# Swapping residues in an antibody Fv against a heme-degrading monooxygenase

The target was the heme-degrading monooxygenase of Halalkalibacterium halodurans.

Target sequence: MVIVTNTSKITKGNGEKLIERFNKVGKVEFMEGFLGLEVLLTENTKDFDEVTVVTRWNTKDDFKNWTKSSAFRDAHSKREVPEYILENKISFYEVKVVRGPLTAAEAGNDSQAQAQ

Starting Fv: VH: EVQLLESGGGLVQPGGSLRLSCAASGFELIFYTMSWVRQAPGKGLEWVSSIRPLAISGYYADSVKGRFTISRDNSKNTLYLQMNSLRAEDTAVYYCARLTPEKGTLLFYFDVWGQGTTVTVSS VL: QAVLTQPASLSASPGASASLTCTLRSGFNVGSYHIYWYQQKPGSPPQYLLRYYSDSDKQQGSGVPSRFSGSKDASANAGILLISGLQSEDEADYYCMIKHGRERVFGGGTKLTVL

Computed backbone of the complex, before any changes:
């Protein structure tokens, strides 16, 4: 499992404009290996807003296949580039460990099978 | 090894068009902010245009807005600059350059440059 | 008026220090900008040297000698590149740059001659 983040530096007060663009379902939700999307607003920035779009994928190649797809091109059709986005950076993370919540009953005899 | 190689420069008359290419190797263009920076003969550096990671369209200096279009072809890992309505003041060496973030920040510097391609706009 | 102004040329002796200034136009406050510096030798593309915002917020480019350093002169509204212990290989053009909004703005460059 991989996480790909897209972190944008945004003119102060305009972070919600980028966030609002993610309020609707896109074509990415139907891509092979897509596991989820979250949009984060960084707290306590002073001179700018910072927004991170987090996507989760089965493999790095599943993400790369999306960037080469018609779904990606359609979502990124010719529009004016938002002036409020000053910079953005793509980062890749290999997920090494995942731990989920447990109930007290699930933590009893069954917790030994959850070696991850 | 990370490399950028520009091509497509030449002599063109005012009002003409050229397309510059920048072939990238050792990294994928789509994950970096890519830029064109030009240098007129005997003059300083001038930022021309950039395209951000995952973007299809870019942004431009006022001097070239409406005349120049930055794009890339991800299957060829190649950056382009379509230059239309060329003027004498567009005469320059055109560099393709990569912006990379300082680790753990959103502070970007030009870390990789091509060797440039020369555009001459003359009657 | 240019956003960033650099003197066209500067000369200094080997082993001495050179102080290269990058003055921001009225309406720009040097204290609010990261100042980036690039070196360009004849026939070559520019190379990144360093970034300076404050003594606690700066970056040296990879492989750039510590004799290159950045500072600011708030009273002159200027960024400064200091090169100490000048060597003949430091003879080059030097550009400052800022990011203003989405755009990058270069100074006109200073030709440093090492006599």
């Amino acid at each position: 499992m991989v996480i790909v983040t897209n972190t944008s530096k945004i003119t102060k007060g305009n972070g919600e404009k980028l966030i609002e663009r993610f309020n609707k379902v896109g074509k990415v939700e139907f891509m092979e290996g897509f596991l989820g999307l979250e949009v984060l607003l960084t707290e306590n920035t002073k001179d700018f807003d910072e927004v991170t779009v987090v996507t989760r994928w089965n493999t790095k190649d599943d993400f790369k296949n999306w960037t080469k797809s018609s779904a990606f091109r359609d979502a990124h059709s010719k529009r004016e580039v938002p002036e409020y986005i000053l910079e953005n950076k793509i980062s890749f993370y290999e997920v090494k460990v995942v731990r989920g919540p447990l109930t007290a009953a699930e933590a009893g005899n069954d917790s030994q099978a959850q070696a991850q | 090894e990370v490399q950028l190689l520009e091509s497509g420069g030449g002599l063109v008359q005012p009002g003409g068009s050229l397309r510059l290419s920048c072939a990238a190797s050792g990294f994928e263009l789509i994950f970096y902010t890519m830029s064109w920076v030009r240098q007129a003969p005997g003059k300083g550096l001038e930022w021309v245009s950039s395209i951000r990671p995952l973007a299809i369209s870019g942004y431009y200096a006022d001097s070239v807005k409406g005349r120049f279009t930055i794009s890339r072809d991800n299957s060829k890992n190649t950056l382009y600059l379509q230059m239309n309505s060329l003027r004498a003041e567009d005469t320059a060496v055109y560099y393709c350059a990569r912006l990379t973030p300082e680790k753990g920040t959103l502070l970007f510097y030009f870390d990789v440059w091509g060797q440039g391609t020369t555009v001459t706009v003359s009657s | 008026q240019a956003v960033l102004t650099q003197p066209a040329s500067l000369s200094a002796s080997p082993g001495a220090s050179a102080s290269l200034t990058c003055t921001l136009r009225s309406g720009f406050n040097v204290g609010s900008y990261h100042i980036y510096w690039y070196q360009q030798k004849p026939g070559s593309p520019p190379q990144y040297l360093l970034r300076y915002y404050s003594d606690s917020d700066k970056q040296q480019g990879s492989g750039v000698p510590s004799r290159f350093s950045g500072s600011k002169d708030a009273s002159a509204n200027a960024g400064i590149l200091l090169i100490s212990g000048l060597q003949s290989e430091d003879e080059a053009d030097y550009y400052c740059m800022i990011k203003h909004g989405r755009e990058r703005v270069f100074g006109g460059g200073t030709k440093l001659t090492v006599l």

All structures and binding effects here were predicted by a model, and experiments might show something different.

## Step 1: H:G58→V

H:G58, in CDR-H2, only grazed target V81 (H: and L: mark the binder's heavy and light chains, target residues have no prefix, and each chain is numbered sequentially). With valine here, the binder was predicted to bind less avidly than the starting design, which remained the baseline.

Valine brushed K78. Its neighbours gained some contacts, but H:R52 and H:S57 lost hydrogen bonds to the target backbone, suggesting that the loop's shape relied on glycine's flexibility.

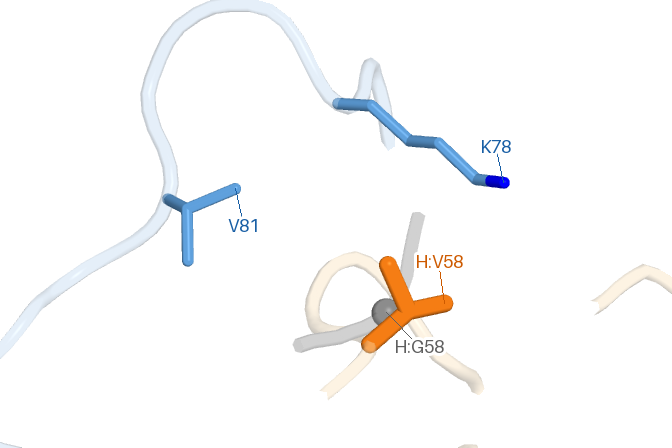
H:G58→V, with the old residue in gray, the new one in orange, and target K78 and V81 in blue. These views use one predicted model apiece and draw its polar contacts as dashes; the discussion ignores those that don't recur across predictions.

## Step 2: H:S57→I

H:S57 hydrogen-bonded to the backbone of R79, in a target loop. In the isoleucine variant, the binder's predicted hold was stronger, and this became the baseline.

Isoleucine lay against R79 and E80. Even charged residues have nonpolar stems, and covering these may have outweighed the lost hydrogen bond.

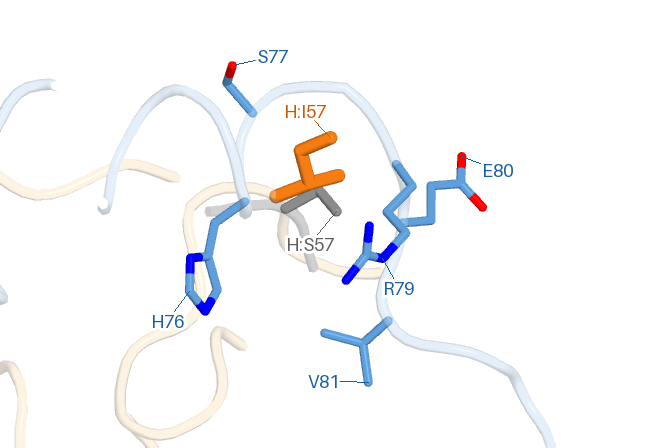
H:S57→I beside target R79, E80 and V81.

## Step 3: H:A55→F and H:I57→R

H:A55 scarcely reached V81, while H:I57 rested on R79 and E80. Swapping both was predicted to hinder binding.

Phenylalanine met V81 and P82, and arginine formed a salt bridge with E80 and hydrogen bonds to the S77 and R79 backbone. Elsewhere, L:K99 lost its salt bridge with E87. The new contacts apparently did not repay the losses, though neither swap could be blamed alone.

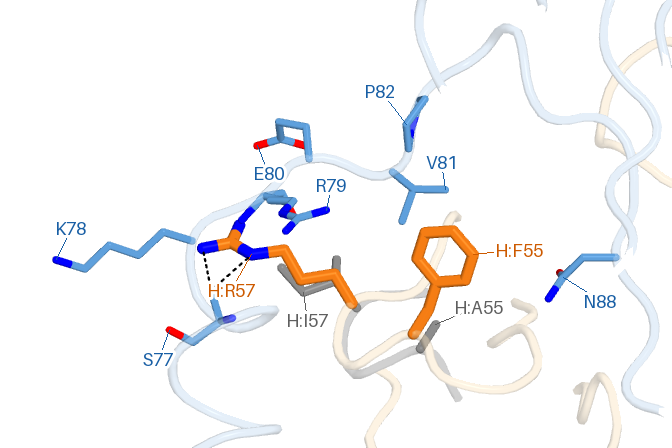
H:A55→F and H:I57→R along target S77 to P82.

## Step 4: H:P53→Y

H:P53 sat against N88 and I90 on a target strand. The tyrosine variant was predicted to lose a great deal of affinity.

The binder could not be placed reliably, so there were no new contacts to interpret. Plausibly, proline braced CDR-H2 in a space too tight for tyrosine.

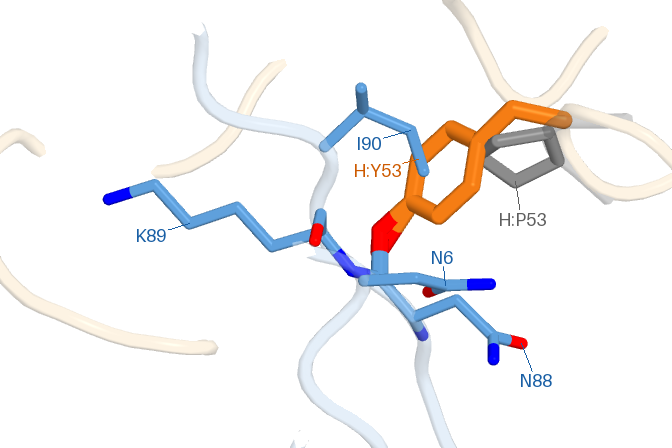
H:P53→Y with target N6, N88, K89 and I90.

## Step 5: H:R52→N and H:P53→I

H:R52 hydrogen-bonded to the I85 and L86 backbone, paired with E87 and touched N88, while H:P53 contacted N88 and I90. Predicted affinity for the double swap was severely compromised.

Again, no trustworthy complex emerged. Removing proline was the feature shared with step 4, although asparagine may also have contributed.

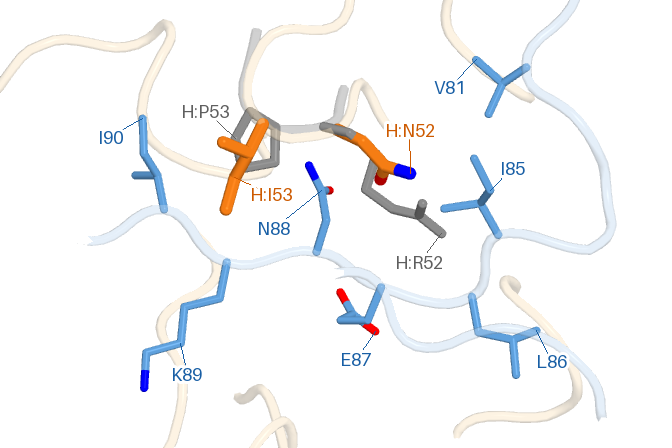
H:R52→N and H:P53→I with target V81 and I85 to I90.

## Step 6: H:L54→I and H:F108→H

H:L54 nestled among F63, F72 and I90, and H:F108, in CDR-H3, leaned on E87. With both swaps, the binder was expected to bind far less avidly than the baseline.

Isoleucine kept F72 and I90 but lost F63. Histidine kept E87 and added a hydrogen bond to the N88 backbone. Isoleucine's branch near the backbone may have fitted poorly, or burying polar histidine may have been costly.

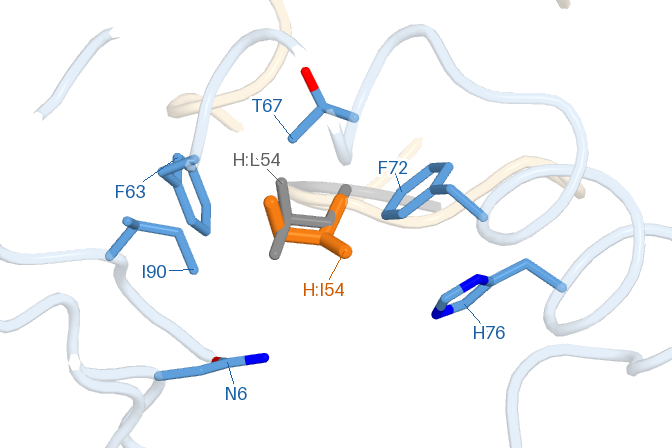
H:L54→I among target F63, F72 and I90.

## Step 7: H:F31→D and H:R52→L

H:F31, in CDR-H1, touched F63, K64 and F92, while H:R52 engaged I85 through N88. In this variant, the modelled hold was essentially unchanged, and the baseline stayed.

Aspartate still touched F92 and took over the K64 salt bridge from H:E28. Leucine merely skimmed V81 and I85 through N88. Either both swaps were tolerated, or one offset the other.

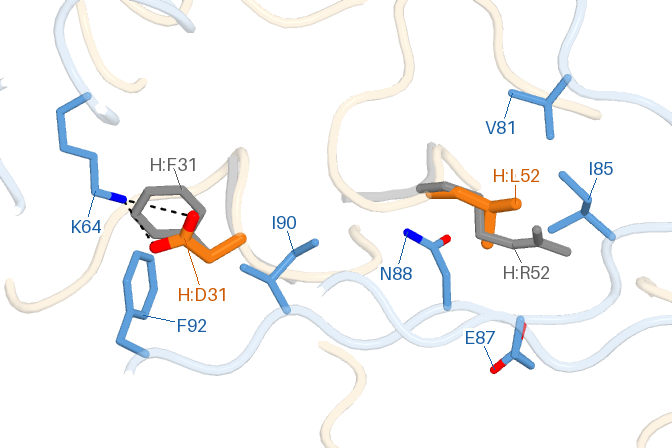
H:F31→D and H:R52→L with target K64, V81, E87 and F92.

## Step 8: H:R52→F

H:R52 still made its two hydrogen bonds to the target backbone and its salt bridge with E87. Phenylalanine was predicted to help binding, and it joined H:I57 in the baseline.

The ring lay across V81, I85, L86, E87 and N88, and L:R102 regained contact with L86. This partly hydrophobic patch probably suited a broad nonpolar face better than a charged group, which must shed water to make its bonds.

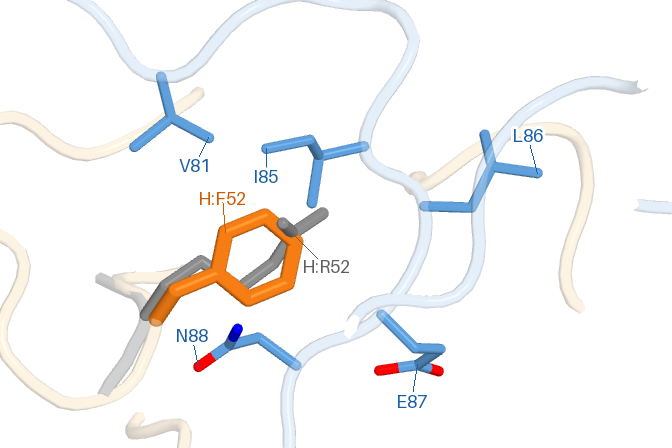
H:R52→F against target V81 and I85 to N88.

## Step 9: H:I57→S and H:L106→F

H:I57 covered R79 and E80, while H:L106, in CDR-H3, touched strand residues T7, K9, E50 and K89. The variant was predicted to lose a little affinity.

Serine recovered its bond to the R79 backbone. Phenylalanine added S8, E87 and N88 to leucine's contacts, but H:P101 and H:F108 let go of K89. Given step 2, losing isoleucine could have accounted for the dip by itself.

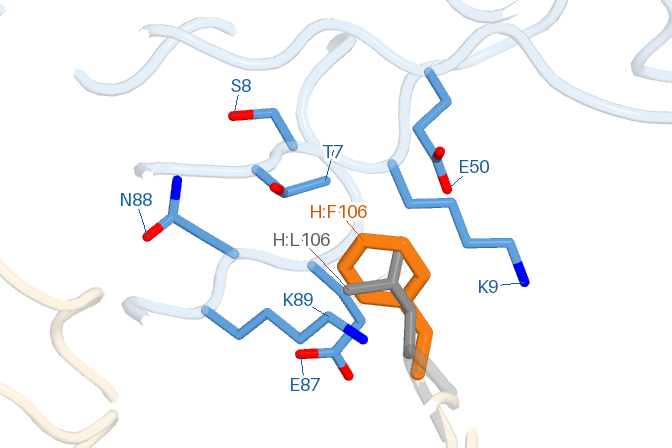
H:L106→F with target T7, K9, E50 and K89.

## Step 10: H:F52→M and L:R104→Y

H:F52 spanned V81 and I85 through N88, and L:R104, in CDR-L3, formed a salt bridge with E87. Computed affinity for this pair of swaps was heavily compromised.

Methionine retained only V81 and I85, and tyrosine found no lasting partner. Both positions thus released E87, a likely cause of the drop, although their shares could not be separated.

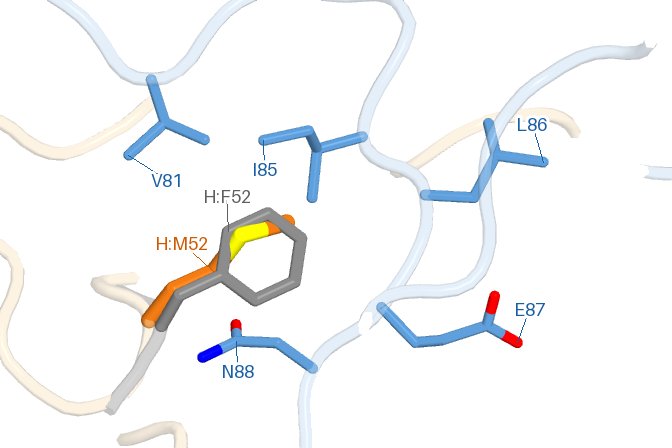
H:F52→M near target V81 and I85 to N88.

## Step 11: H:I56→F and H:I57→S

H:I56 touched H76 and S77, beside H:I57 on R79 and E80. The binder with both swaps was expected to bind slightly more avidly, and it became the baseline.

Phenylalanine settled along helical F72, R73 and H76, while serine again bonded to the R79 backbone. Since isoleucine had outperformed serine in step 2, the ring's fit on the helix was the likelier source of the gain, though it was never tested alone.

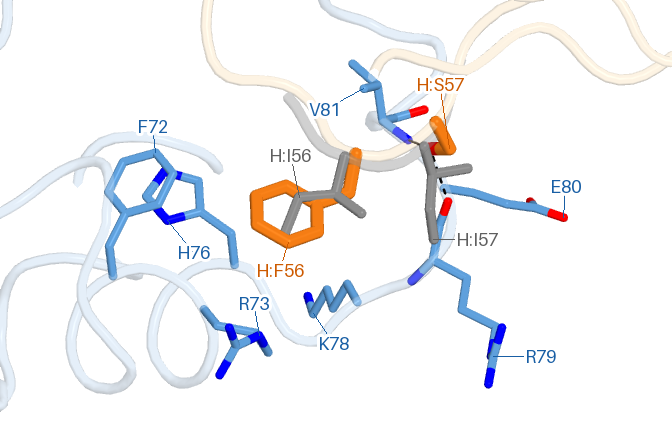
H:I56→F and H:I57→S with target F72, R73, H76 and R79.

## Step 12: H:S57→R

The restored H:S57 bonded to the R79 backbone. In the arginine variant, the predicted hold was about the same, so serine stayed.

Arginine touched R79, bonded to the S77 backbone and formed a salt bridge with E80. Competition from water and the cost of ordering a long side chain may have cancelled these gains.

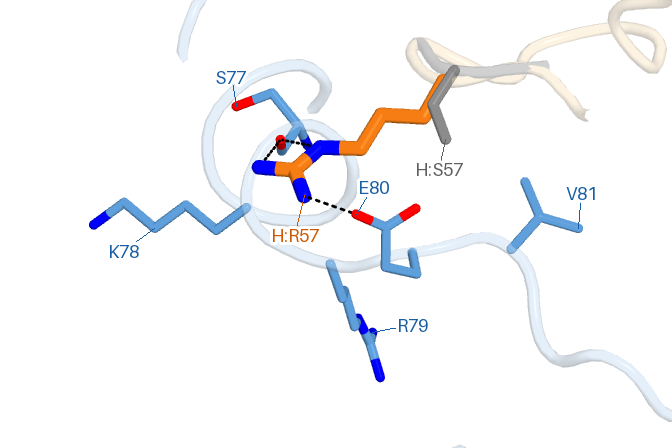
H:S57→R beside target S77, R79 and E80.

## Step 13: H:F52→K

The H:F52 ring covered V81 and I85 through N88. Lysine here was predicted to hinder binding.

It kept V81, I85 and N88 and bonded to the L86 backbone, but made no salt bridge with E87. CDR-H3 also lost contacts with T7 and K89. As in step 8, the patch seemed to prefer a ring to a flexible cation.

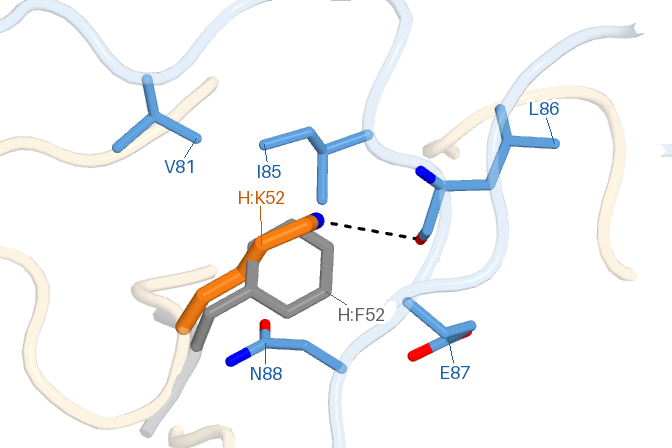
H:F52→K with target V81 and I85 to N88.

## Step 14: H:L106→R

H:L106 rested on T7, K9, E50 and K89. The arginine variant was predicted to keep roughly the baseline's affinity and was not carried forward.

Arginine instead touched F48 and paired with E50, while H:T105 lost a backbone hydrogen bond to K89. This looked like an even trade of interactions.

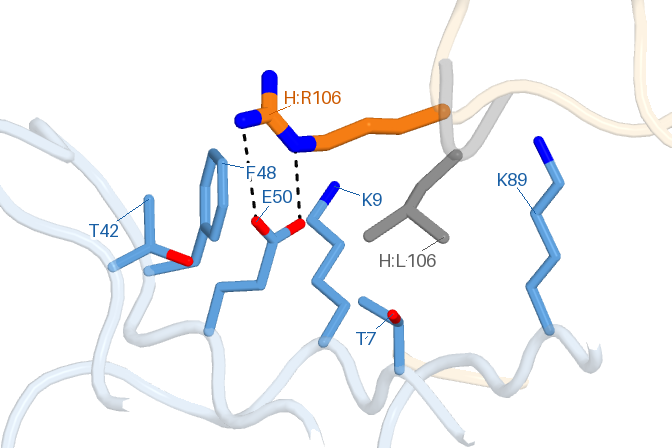
H:L106→R near target K9, F48, E50 and K89.

## Step 15: H:P101→E and H:T105→W

Both CDR-H3 residues engaged K89, H:P101 by packing and H:T105 through a backbone hydrogen bond. Predicted affinity with the two swaps was compromised.

Glutamate made a salt bridge with K89, but tryptophan had no stable contact, and H:L106 lost T7, K9 and K89. One or both swaps probably reshaped the loop, costing more than the charge pair returned.

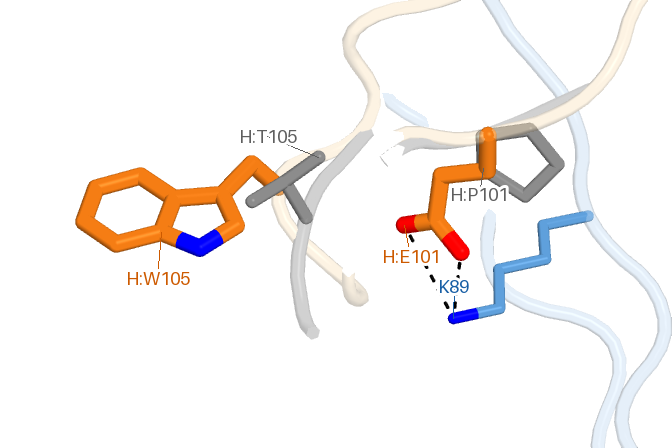
H:P101→E and H:T105→W with target K89.

## Step 16: H:S57→Q

H:S57 offered its hydrogen bond to the R79 backbone. With glutamine, the binder was expected to bind about as avidly as the baseline, which was retained.

Glutamine exchanged that bond for contact with E80, reinforcing the impression that polar side chains were largely interchangeable here.

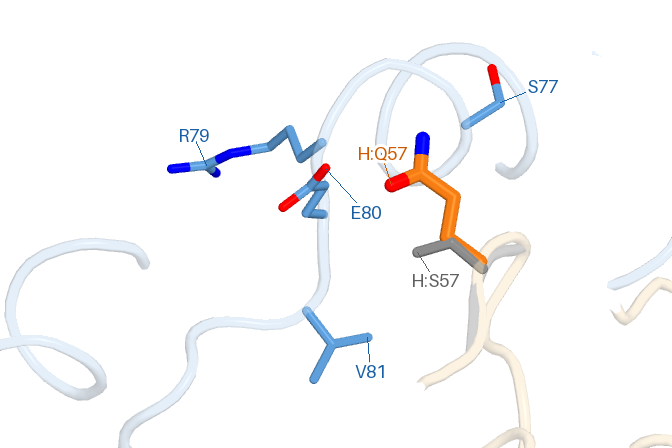
H:S57→Q beside target S77, R79, E80 and V81.

## The final design and what the target wanted

The best design came from step 11 and was predicted to bind far more strongly than the start. It carried H:R52→F and H:I56→F, with H:57 back at serine.

Final Fv: VH: EVQLLESGGGLVQPGGSLRLSCAASGFELIFYTMSWVRQAPGKGLEWVSSIFPLAFSGYYADSVKGRFTISRDNSKNTLYLQMNSLRAEDTAVYYCARLTPEKGTLLFYFDVWGQGTTVTVSS VL: QAVLTQPASLSASPGASASLTCTLRSGFNVGSYHIYWYQQKPGSPPQYLLRYYSDSDKQQGSGVPSRFSGSKDASANAGILLISGLQSEDEADYYCMIKHGRERVFGGGTKLTVL

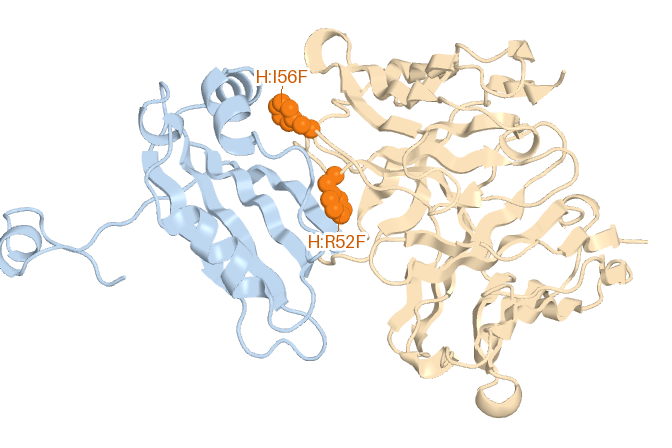
The final complex, with the target in pale blue, the binder in pale orange, and H:R52→F and H:I56→F as orange spheres.

The predictions favored a largely nonpolar CDR-H2, with phenylalanine at H:52 covering V81 and I85 through N88 and, less certainly, another at H:56 against F72, R73 and H76. Between them, they favored keeping proline at H:53 and probably leucine at H:54, both on I90, along with glycine further on at H:58. Position H:57 was permissive: serine, arginine and glutamine fared alike, and isoleucine did better than serine but was never combined with H:F56.

Around this core, the modelled interface retained aromatic H:F31 on F63, K64 and F92, and acidic H:E28 on K64. CDR-H3 gathered around K89, with leucine or arginine acceptable at H:106, while H:F108 and the basic L:K99 and L:R104 held E87.

The predictions argued against larger residues at H:53, valine at H:58 and positive charge at H:52. Paired swaps also cautioned against loosening the contacts around E87 or dislodging H:L106. New salt bridges at H:31, H:57, H:101 and H:106 never came with a predicted gain in affinity, whereas every predicted gain came with a nonpolar side chain fitted against the target.